Designing a minibinder for 8-oxo-dGTP diphosphatase

How can a small helical protein hold on to a surface that mixes acidic side chains, exposed backbone and a patch of hydrophobic residues? This site on 8-oxo-dGTP diphosphatase poses that problem. Covering nonpolar groups is generally favorable, but polar groups that lose their water need new partners.

The target sequence: MIYRDIPENFNPKFEVVSCYLEHDGQILLLLRQDHKSEGNKWGMPAGKIDQGESELKAIVRETREETGQEIPFDQFEYLSKVYVRYPDYDFIYHMFKAQLTDRPQVVLSEGEHKDYQWIAPQAALELDLVKDNQECILLVYQNKLLC

The starting binder, 63 residues long: MSDELLPYLSDEELAALGEAEEAFRQALKNGPDIDSEEGRAMRKSYDNFLISTFRLARRRAAQ

Predicted complex (target, then binder):
Amino acid sequence: MIYRDIPENFNPKFEVVSCYLEHDGQILLLLRQDHKSEGNKWGMPAGKIDQGESELKAIVRETREETGQEIPFDQFEYLSKVYVRYPDYDFIYHMFKAQLTDRPQVVLSEGEHKDYQWIAPQAALELDLVKDNQECILLVYQNKLLC
Amino acid sequence: MSDELLPYLSDEELAALGEAEEAFRQALKNGPDIDSEEGRAMRKSYDNFLISTFRLARRRAAQ
């Protein structure tokens, strides 16, 4: 379950950062390796915040590790966070956007992801996405698209 | 990379970056719980400072 406001008795075990890397009206999605949790599903570049990191520092590191891209601080925009409640644990999920000037050459971490694609957010809603990613895309892009 | 923008910051601005990073490190050790609302507000403030500082540098680099 995803919540916009902190739910009662919320006790986050960790925090996650993710980024909508945008270029030319499309976002970058990564296809998870078969053996990974939620294998063969599409998701944004994302990962846990390490001890001692801010959210921005974490997303810079995660995008480098997962896509090979060194994105400067000034290209990120913090969009929102959601509170996530699963049966066994809670966590906070932070969302950034980065508006890229050029289409980067993506270099995958092959142990983690096996493919990538650039896709319009509306079309991404039809993919087999990792848990809760459809709701997150709607939150970010339906709000902007309806404006 | 953000390192390419450092030449477009003044000595004072570079010092402010170092001071902000040290303040962040000290707050992690001695300040409010980093996972509290106060702690999260502090992390956001640090990140906003980083973003705004490097946006200024990029504007100068483009002149």
């Amino acid at each position: 379950m995803i919540y916009r406001d902190i739910p009662e008795n919320f006790n986050p075990k960790f925090e996650v950062v993710s980024c909508y890397l945008e270029h030319d009206g499309q976002i970058l999605l990564l296809l998870r390796q078969d053996h990974k949790s939620e294998g063969n599903k599409w998701g944004m570049p994302a990962g846990k915040i390490d001890q001692g990191e801010s959210e921005l520092k974490a997303i810079v590191r995660e995008t480098r590790e997962e896509t090979g891209q060194e994105i400067p601080f000034d290209q990120f925009e913090y969009l929102s966070k959601v509170y996530v409640r699963y049966p066994d644990y809670d966590f906070i999920y932070h969302m950034f956007k980065a508006q890229l000037t050029d289409r980067p050459q993506v270099v995958l971490s092959e142990g983690e992801h096996k493919d990538y694609q650039w896709i319009a957010p509306q079309a991404a809603l039809e993919l087999d996405l990792v848990k809760d990613n459809q709701e997150c895309i709607l939150l970010v892009y339906q709000n902007k698209l309806l404006c | 990379m953000s390192d390419e923008l450092l030449p477009y910051l003044s000595d004072e601005e570079l010092a402010a970056l170092g001071e902000a990073e040290e303040a962040f490190r000290q707050a992690l050790k001695n300040g409010p719980d980093i996972d509290s609302e106060e702690g999260r507000a502090m992390r956001k403030s640090y990140d906003n400072f980083l973003i705004s500082t490097f946006r200024l540098a990029r504007r100068r680099a483009a002149q």

Every structure and outcome here is computed rather than measured, so each verdict on binding is a prediction from a modeled interface. Each round makes one replacement in the current lead, initially the starting binder, and compares the variant with that lead.

Round 1. Binder M1, in the loop at the start of the chain, rests against target E70. What does M1R do? Prediction: It is expected to reduce affinity sharply. The variant has no reliable modeled placement, so contacts cannot explain the loss. A nearby opposite charge is evidently no guarantee of a useful salt bridge.

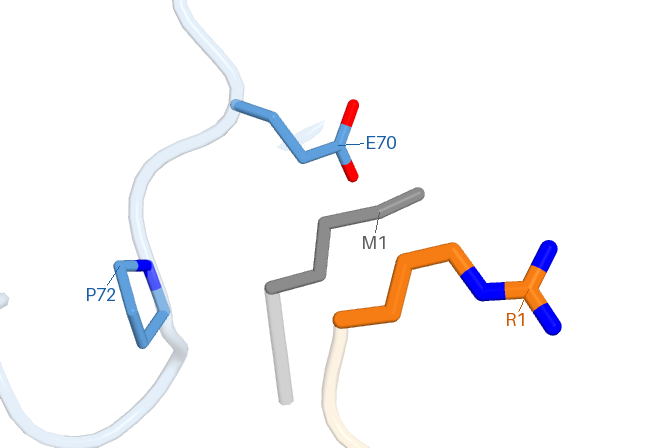
M1R near target E70 and P72, with the old side chain gray, the new one orange and target residues blue. Dashes in these pictures mark polar contacts in a single prediction; some don't hold up in repeat predictions, and the text doesn't count them.

Round 2. Binder E21, in helix 2, only grazes target K57. How does E21R fare? Prediction: The variant is predicted to bind far worse, and its position on the target is uncertain. Reversing the charge may turn attraction to the lysine into repulsion, since charges interact even without close contact.

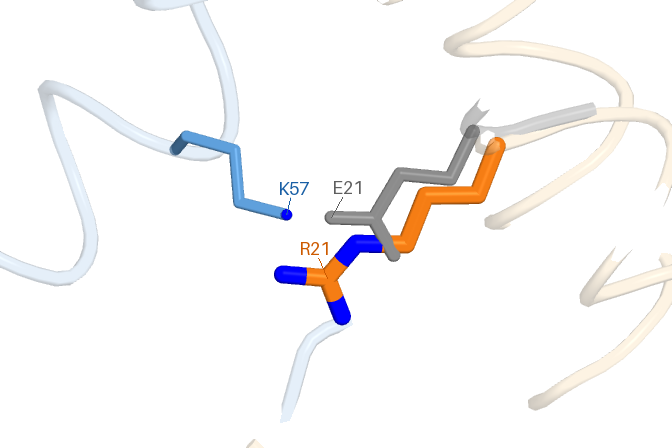
E21R, laid onto the earlier design's pose, beside target K57.

Round 3. Binder R58, in helix 3, lies against target D74 and forms a salt bridge with it. What follows from R58V? Prediction: Predicted binding is greatly reduced, and no dependable complex emerges. Short, uncharged valine cannot pair with the aspartate, which probably accounts for the loss.

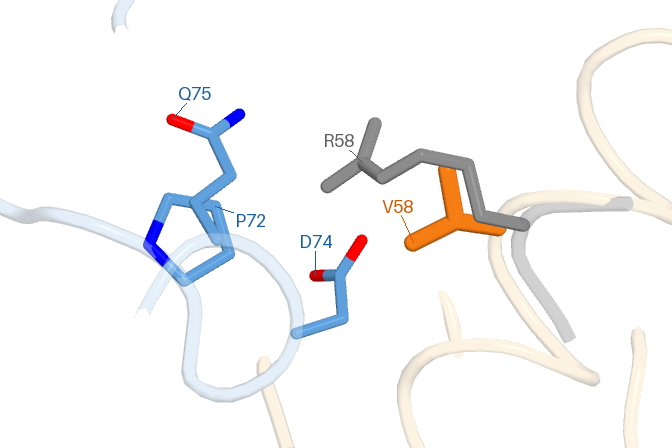
R58V, overlaid on the earlier pose, with target P72, D74 and Q75.

Round 4. Binder F24, in helix 2, sits against target S54. What is the effect of F24Y? Prediction: It is predicted to boost binding. Y24 makes a hydrogen bond to the backbone of target G52. The added hydroxyl likely helps by giving this target loop a polar partner while preserving the aromatic ring. F24Y is carried forward in the current lead.

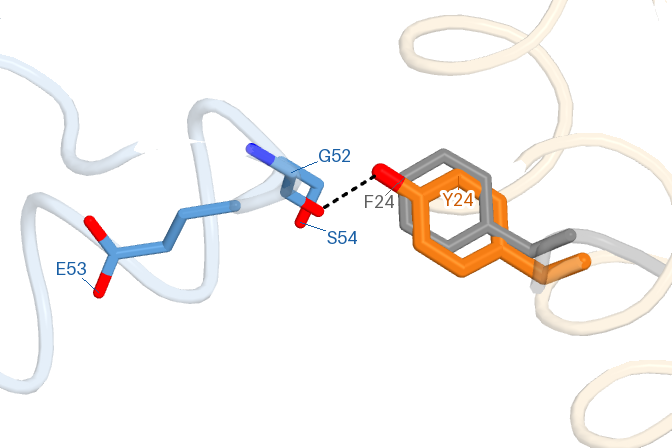
F24Y beside target G52, E53 and S54.

Round 5. Binder S2, in helix 1, hydrogen-bonds to the backbone of target F73. How does S2F compare? Prediction: This variant is predicted to bind worse. The new ring lies against target P72 and F73, and binder F54 gains contact with target D74, but the hydrogen bond is gone. The extra packing apparently does not repay that loss.

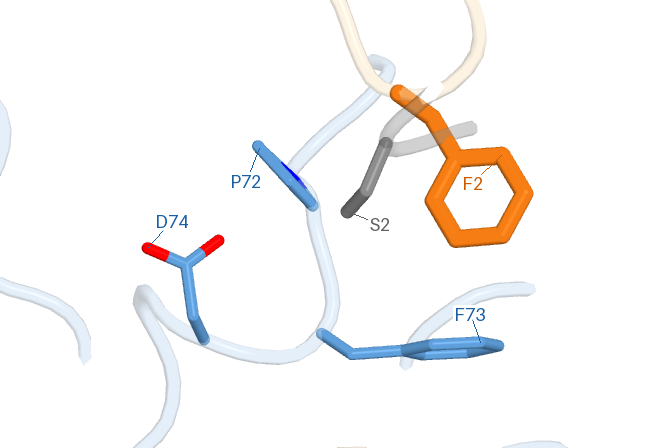
S2F with target P72, F73 and D74.

Round 6. Binder D47, in helix 3, hydrogen-bonds to target S54 and the backbone of target E55 and L56. It also touches that leucine and sits near the glutamate's like charge. What does D47E change? Prediction: It is expected to diminish binding severely. No trustworthy arrangement is found. One extra methylene may push the carboxylate out of register with its hydrogen-bond partners.

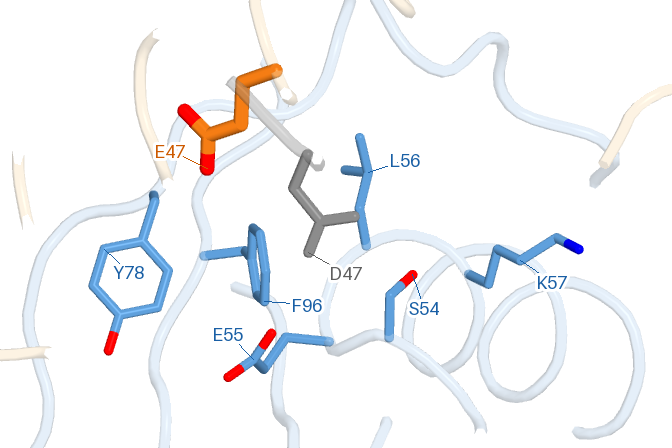
D47E among target S54, E55, L56, K57, Y78 and F96.

Round 7. What happens when D47Y puts an aromatic side chain at the same spot, where the aspartate meets target S54, E55 and L56? Prediction: Predicted binding falls steeply, and the docking is uncertain. Tyrosine is probably too bulky here, and its single hydroxyl is a poor substitute for two carboxylate oxygens.

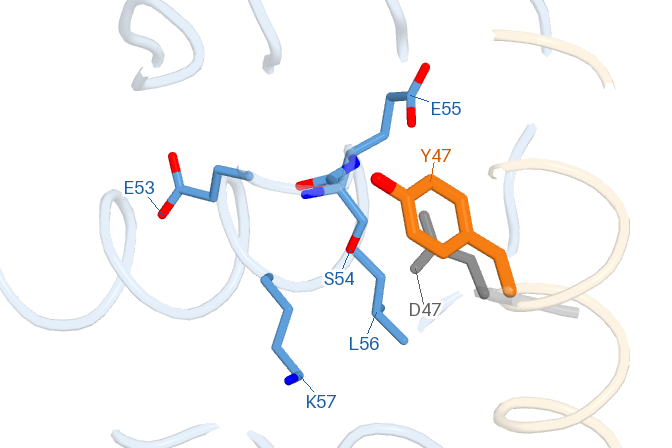
D47Y, placed on the earlier pose, with target residues E53 through K57.

Round 8. Binder R43, in helix 3, forms salt bridges with target E15 and E55 and lies against target S54 and E55. How does R43K perform? Prediction: It is predicted to bind much worse, with no well-defined complex. Lysine keeps the charge, so the likely difference is arginine's longer reach and broad guanidinium group, which can engage both acids.

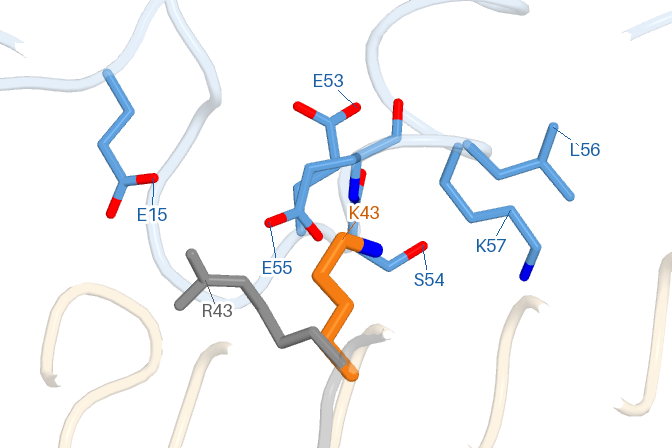
R43K, superimposed on the earlier pose, with target E15 and E53 through K57.

Round 9. Binder R40, in helix 3, touches target E15 and I92 and forms a salt bridge with the glutamate. What comes of R40E? Prediction: Predicted binding is essentially unchanged. E40 pairs with target K81 instead. Binder K44 gains a hydrogen bond to target Y78, while binder R43 loses its bridge to target E15. Gains and losses seem to cancel, and the current lead keeps R40.

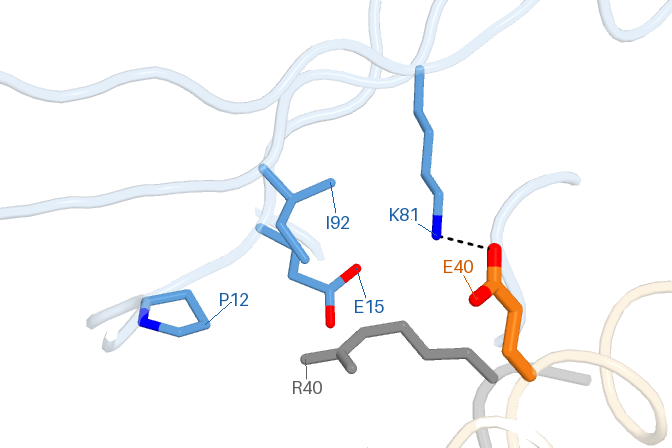
R40E with target P12, E15, K81 and I92.

Round 10. Binder D47 touches the side chain of target L56 in addition to making its hydrogen bonds. What does the nonpolar replacement D47L do? Prediction: It is expected to reduce affinity greatly. The binder cannot be placed with confidence. Leucine removes the like charge near target E55, but its inability to make side-chain hydrogen bonds probably matters more.

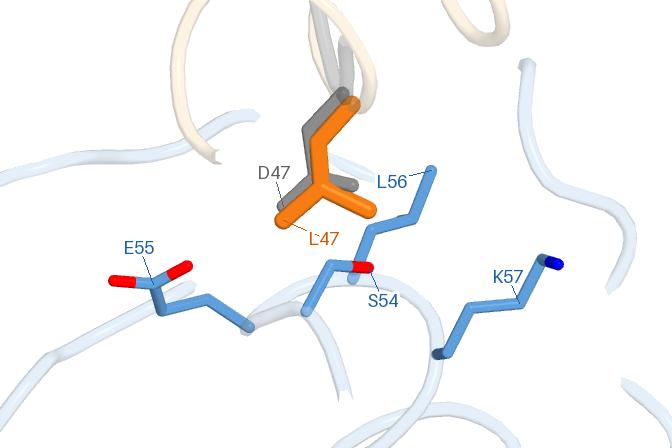
D47L, laid onto the earlier pose, with target S54, E55, L56 and K57.

Round 11. Binder R55, in helix 3, hydrogen-bonds to the backbone of target D74 and F76 and rests on that aspartate. How does R55H fare? Prediction: The variant is predicted to bind far worse. H55 only brushes target D74. Binder R40 loses its packing against target E15 and I92, as does binder K44 against target Y78, although binder R58 now touches target P72. Histidine seems too short to reach the backbone, and the interface may shift as a result.

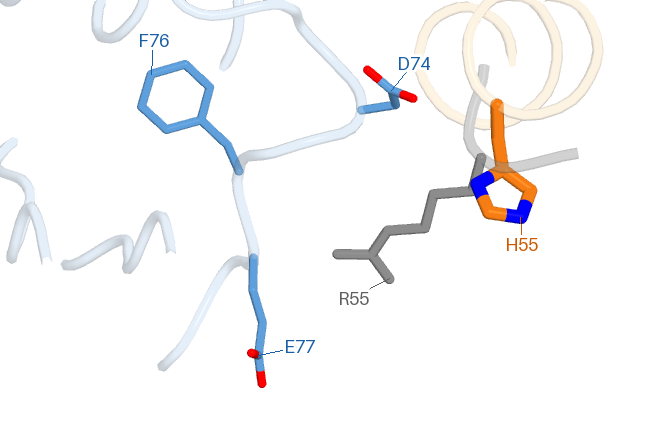
R55H near target D74, F76 and E77.

Round 12. Binder L50, in helix 3, nestles against target L56 and F73. What is the effect of L50Y? Prediction: It is predicted to diminish binding markedly, leaving the bound geometry unresolved. This hydrophobic patch may lack both room for the ring and a partner for its hydroxyl.

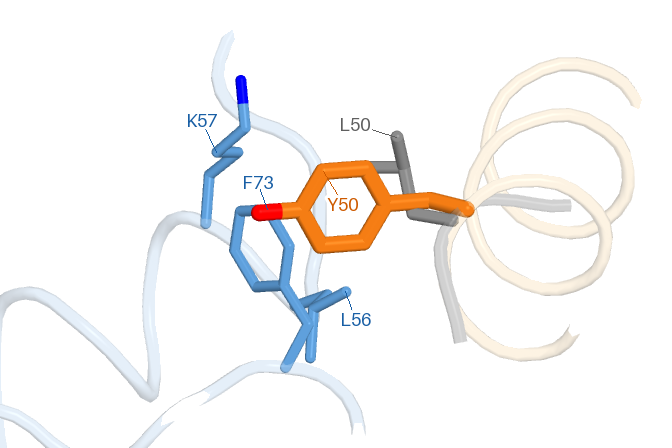
L50Y, overlaid on the earlier pose, with target L56, K57 and F73.

Round 13. Binder F54, in helix 3, leans on target F73. What follows from F54H? Prediction: Predicted binding is much reduced, and no convincing complex forms in the model. Histidine is also a ring, but a smaller and more polar one, which likely makes it a poorer neighbor for the target's phenylalanine.

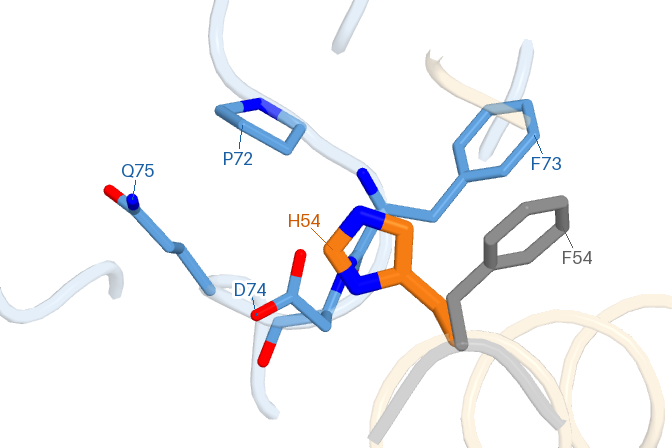
F54H, placed on the earlier pose, with target P72, F73, D74 and Q75.

Round 14. Binder R25, in helix 2, has no persistent contact with the target. What does R25E do? Prediction: It is expected to enhance affinity. E25 has no persistent contact either, so the interface does not explain the gain. An effect on the binder's own helix or charge balance is possible. R25E joins F24Y in the current lead.

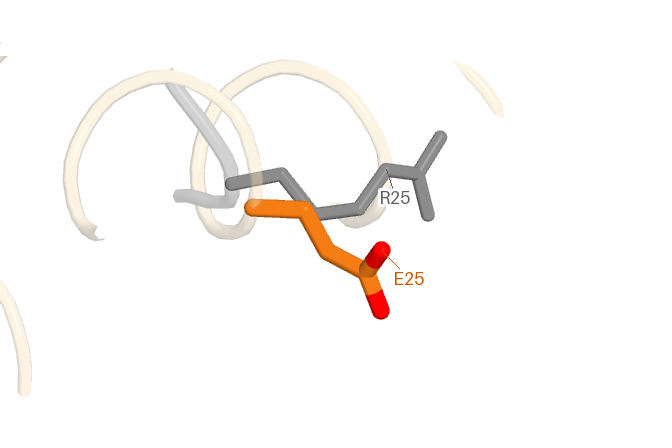
R25E, with no target residue close enough to be drawn.

Round 15. Binder F54 still rests on target F73 in this lead. How does F54K compare? Prediction: It is predicted to bind far worse, without a reliable placement. Lysine presumably cannot replace the flat hydrophobic face of the ring, and its charge would be costly to bury.

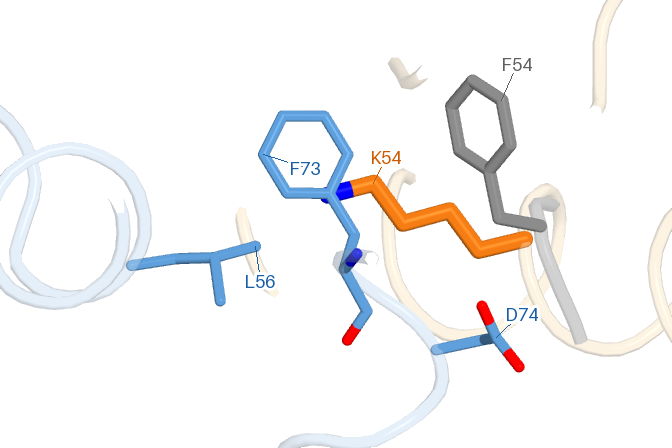
F54K, superimposed on the earlier pose, with target L56, F73 and D74.

Round 16. Binder D47 retains its hydrogen bonds to target S54, E55 and L56. What does D47E do now that the binder carries E25? Prediction: Predicted binding is again greatly reduced, and the complex is poorly defined. The repeat suggests that side-chain length matters here in either background.

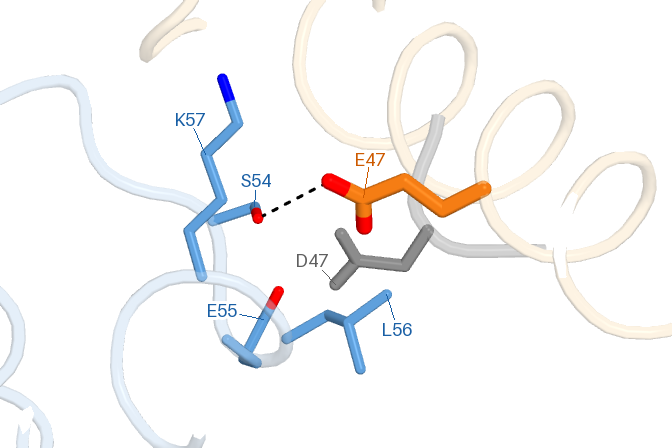
D47E beside target S54, E55, L56 and K57.

Round 17. Binder M1 lies against target E70. What comes of M1S? Prediction: This variant is predicted to bind better. S1 keeps that contact, binder S2 gains packing against target F73, and binder F54 gains it against target D74. A small residue may let the chain end settle more closely than methionine or arginine allows. M1S enters the current lead.

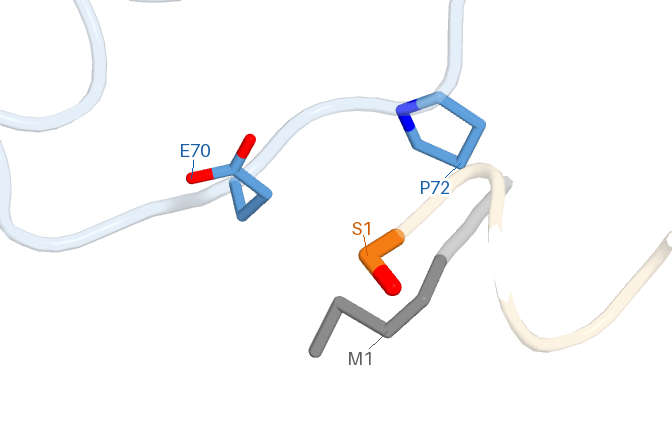
M1S near target E70 and P72.

Round 18. Binder S2 now both touches target F73 and hydrogen-bonds to its backbone. How does S2L perform? Prediction: It is expected to reduce affinity. L2 contacts target P72 and F73 without the hydrogen bond, while binder S1 loses contact with target E70 and binder F54 with target D74. As with phenylalanine, nonpolar bulk seems a poor trade for the serine hydroxyl.

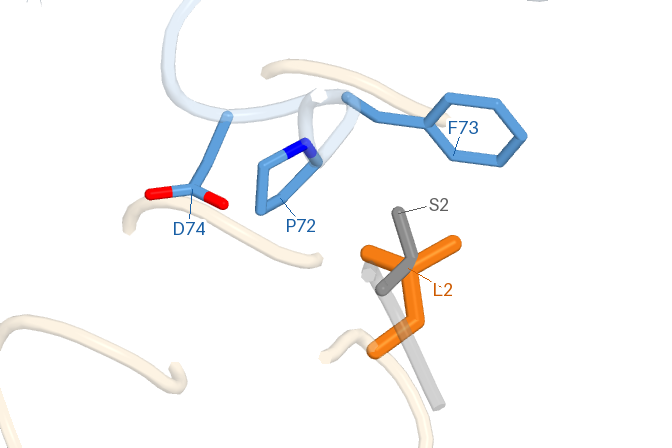
S2L with target P72, F73 and D74.

Round 19. Binder F54 sits against both target F73 and D74. What does F54R change? Prediction: It is predicted to diminish binding strongly, and no credible docking results. Arginine could in principle pair with the aspartate, but the histidine, lysine and arginine variants together suggest that hydrophobic contact matters more here.

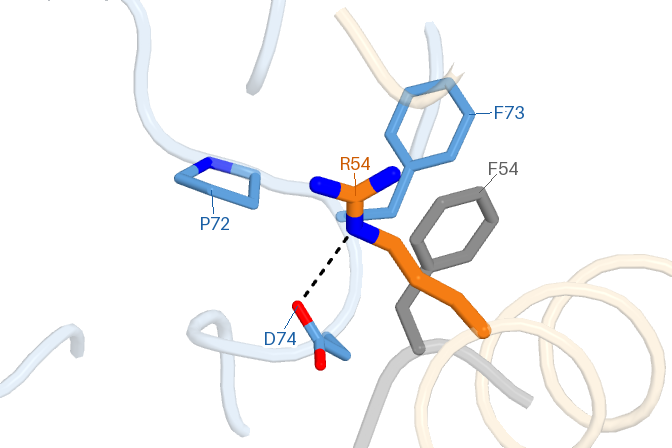
F54R beside target P72, F73 and D74.

The best design of the series carries M1S+F24Y+R25E. It is predicted to bind far better than the starting binder, and its interface is modeled with confidence.

Its sequence: SSDELLPYLSDEELAALGEAEEAYEQALKNGPDIDSEEGRAMRKSYDNFLISTFRLARRRAAQ

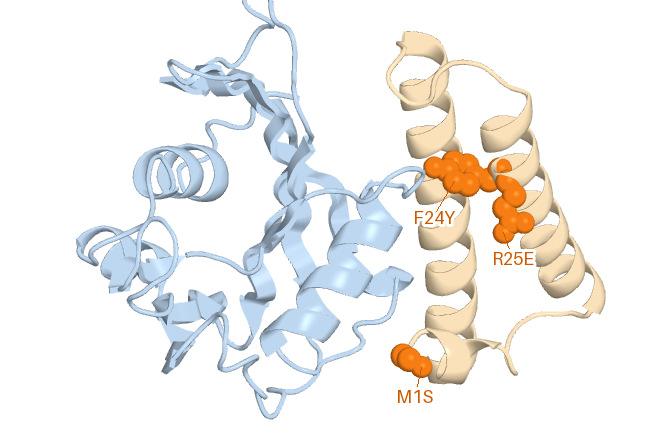
The whole final complex, with the target pale blue, the binder pale orange and the side chains that differ from the start as orange spheres.

What, then, does this target want from a binder? The predictions favor an interface carried by binder helix 3. Its polar side chains appear to need the right shape as well as charge: aspartate at 47 for target S54 and the backbone of E55 and L56, arginine at 43 for target E15 and E55, arginine at 55 for the backbone of target D74 and F76, and arginine at 58 for the charge of target D74. Between them, hydrophobic binder L50 and F54 cover the patch formed by target L56 and F73. In the final model, binder I51 also touches target L56 and binder Y46 hydrogen-bonds to target K57, though neither position is varied.

Around that core, the predictions favor small serines at binder positions 1 and 2, tyrosine at 24 to reach the target backbone, and glutamate over arginine at 21 and 25. Position 40 tolerates either arginine or glutamate. They argue against lengthening or neutralizing binder D47, shortening the arginines at 43, 55 and 58, putting polar or charged groups on the hydrophobic patch, and trading a hydrogen bond to the target backbone for extra bulk.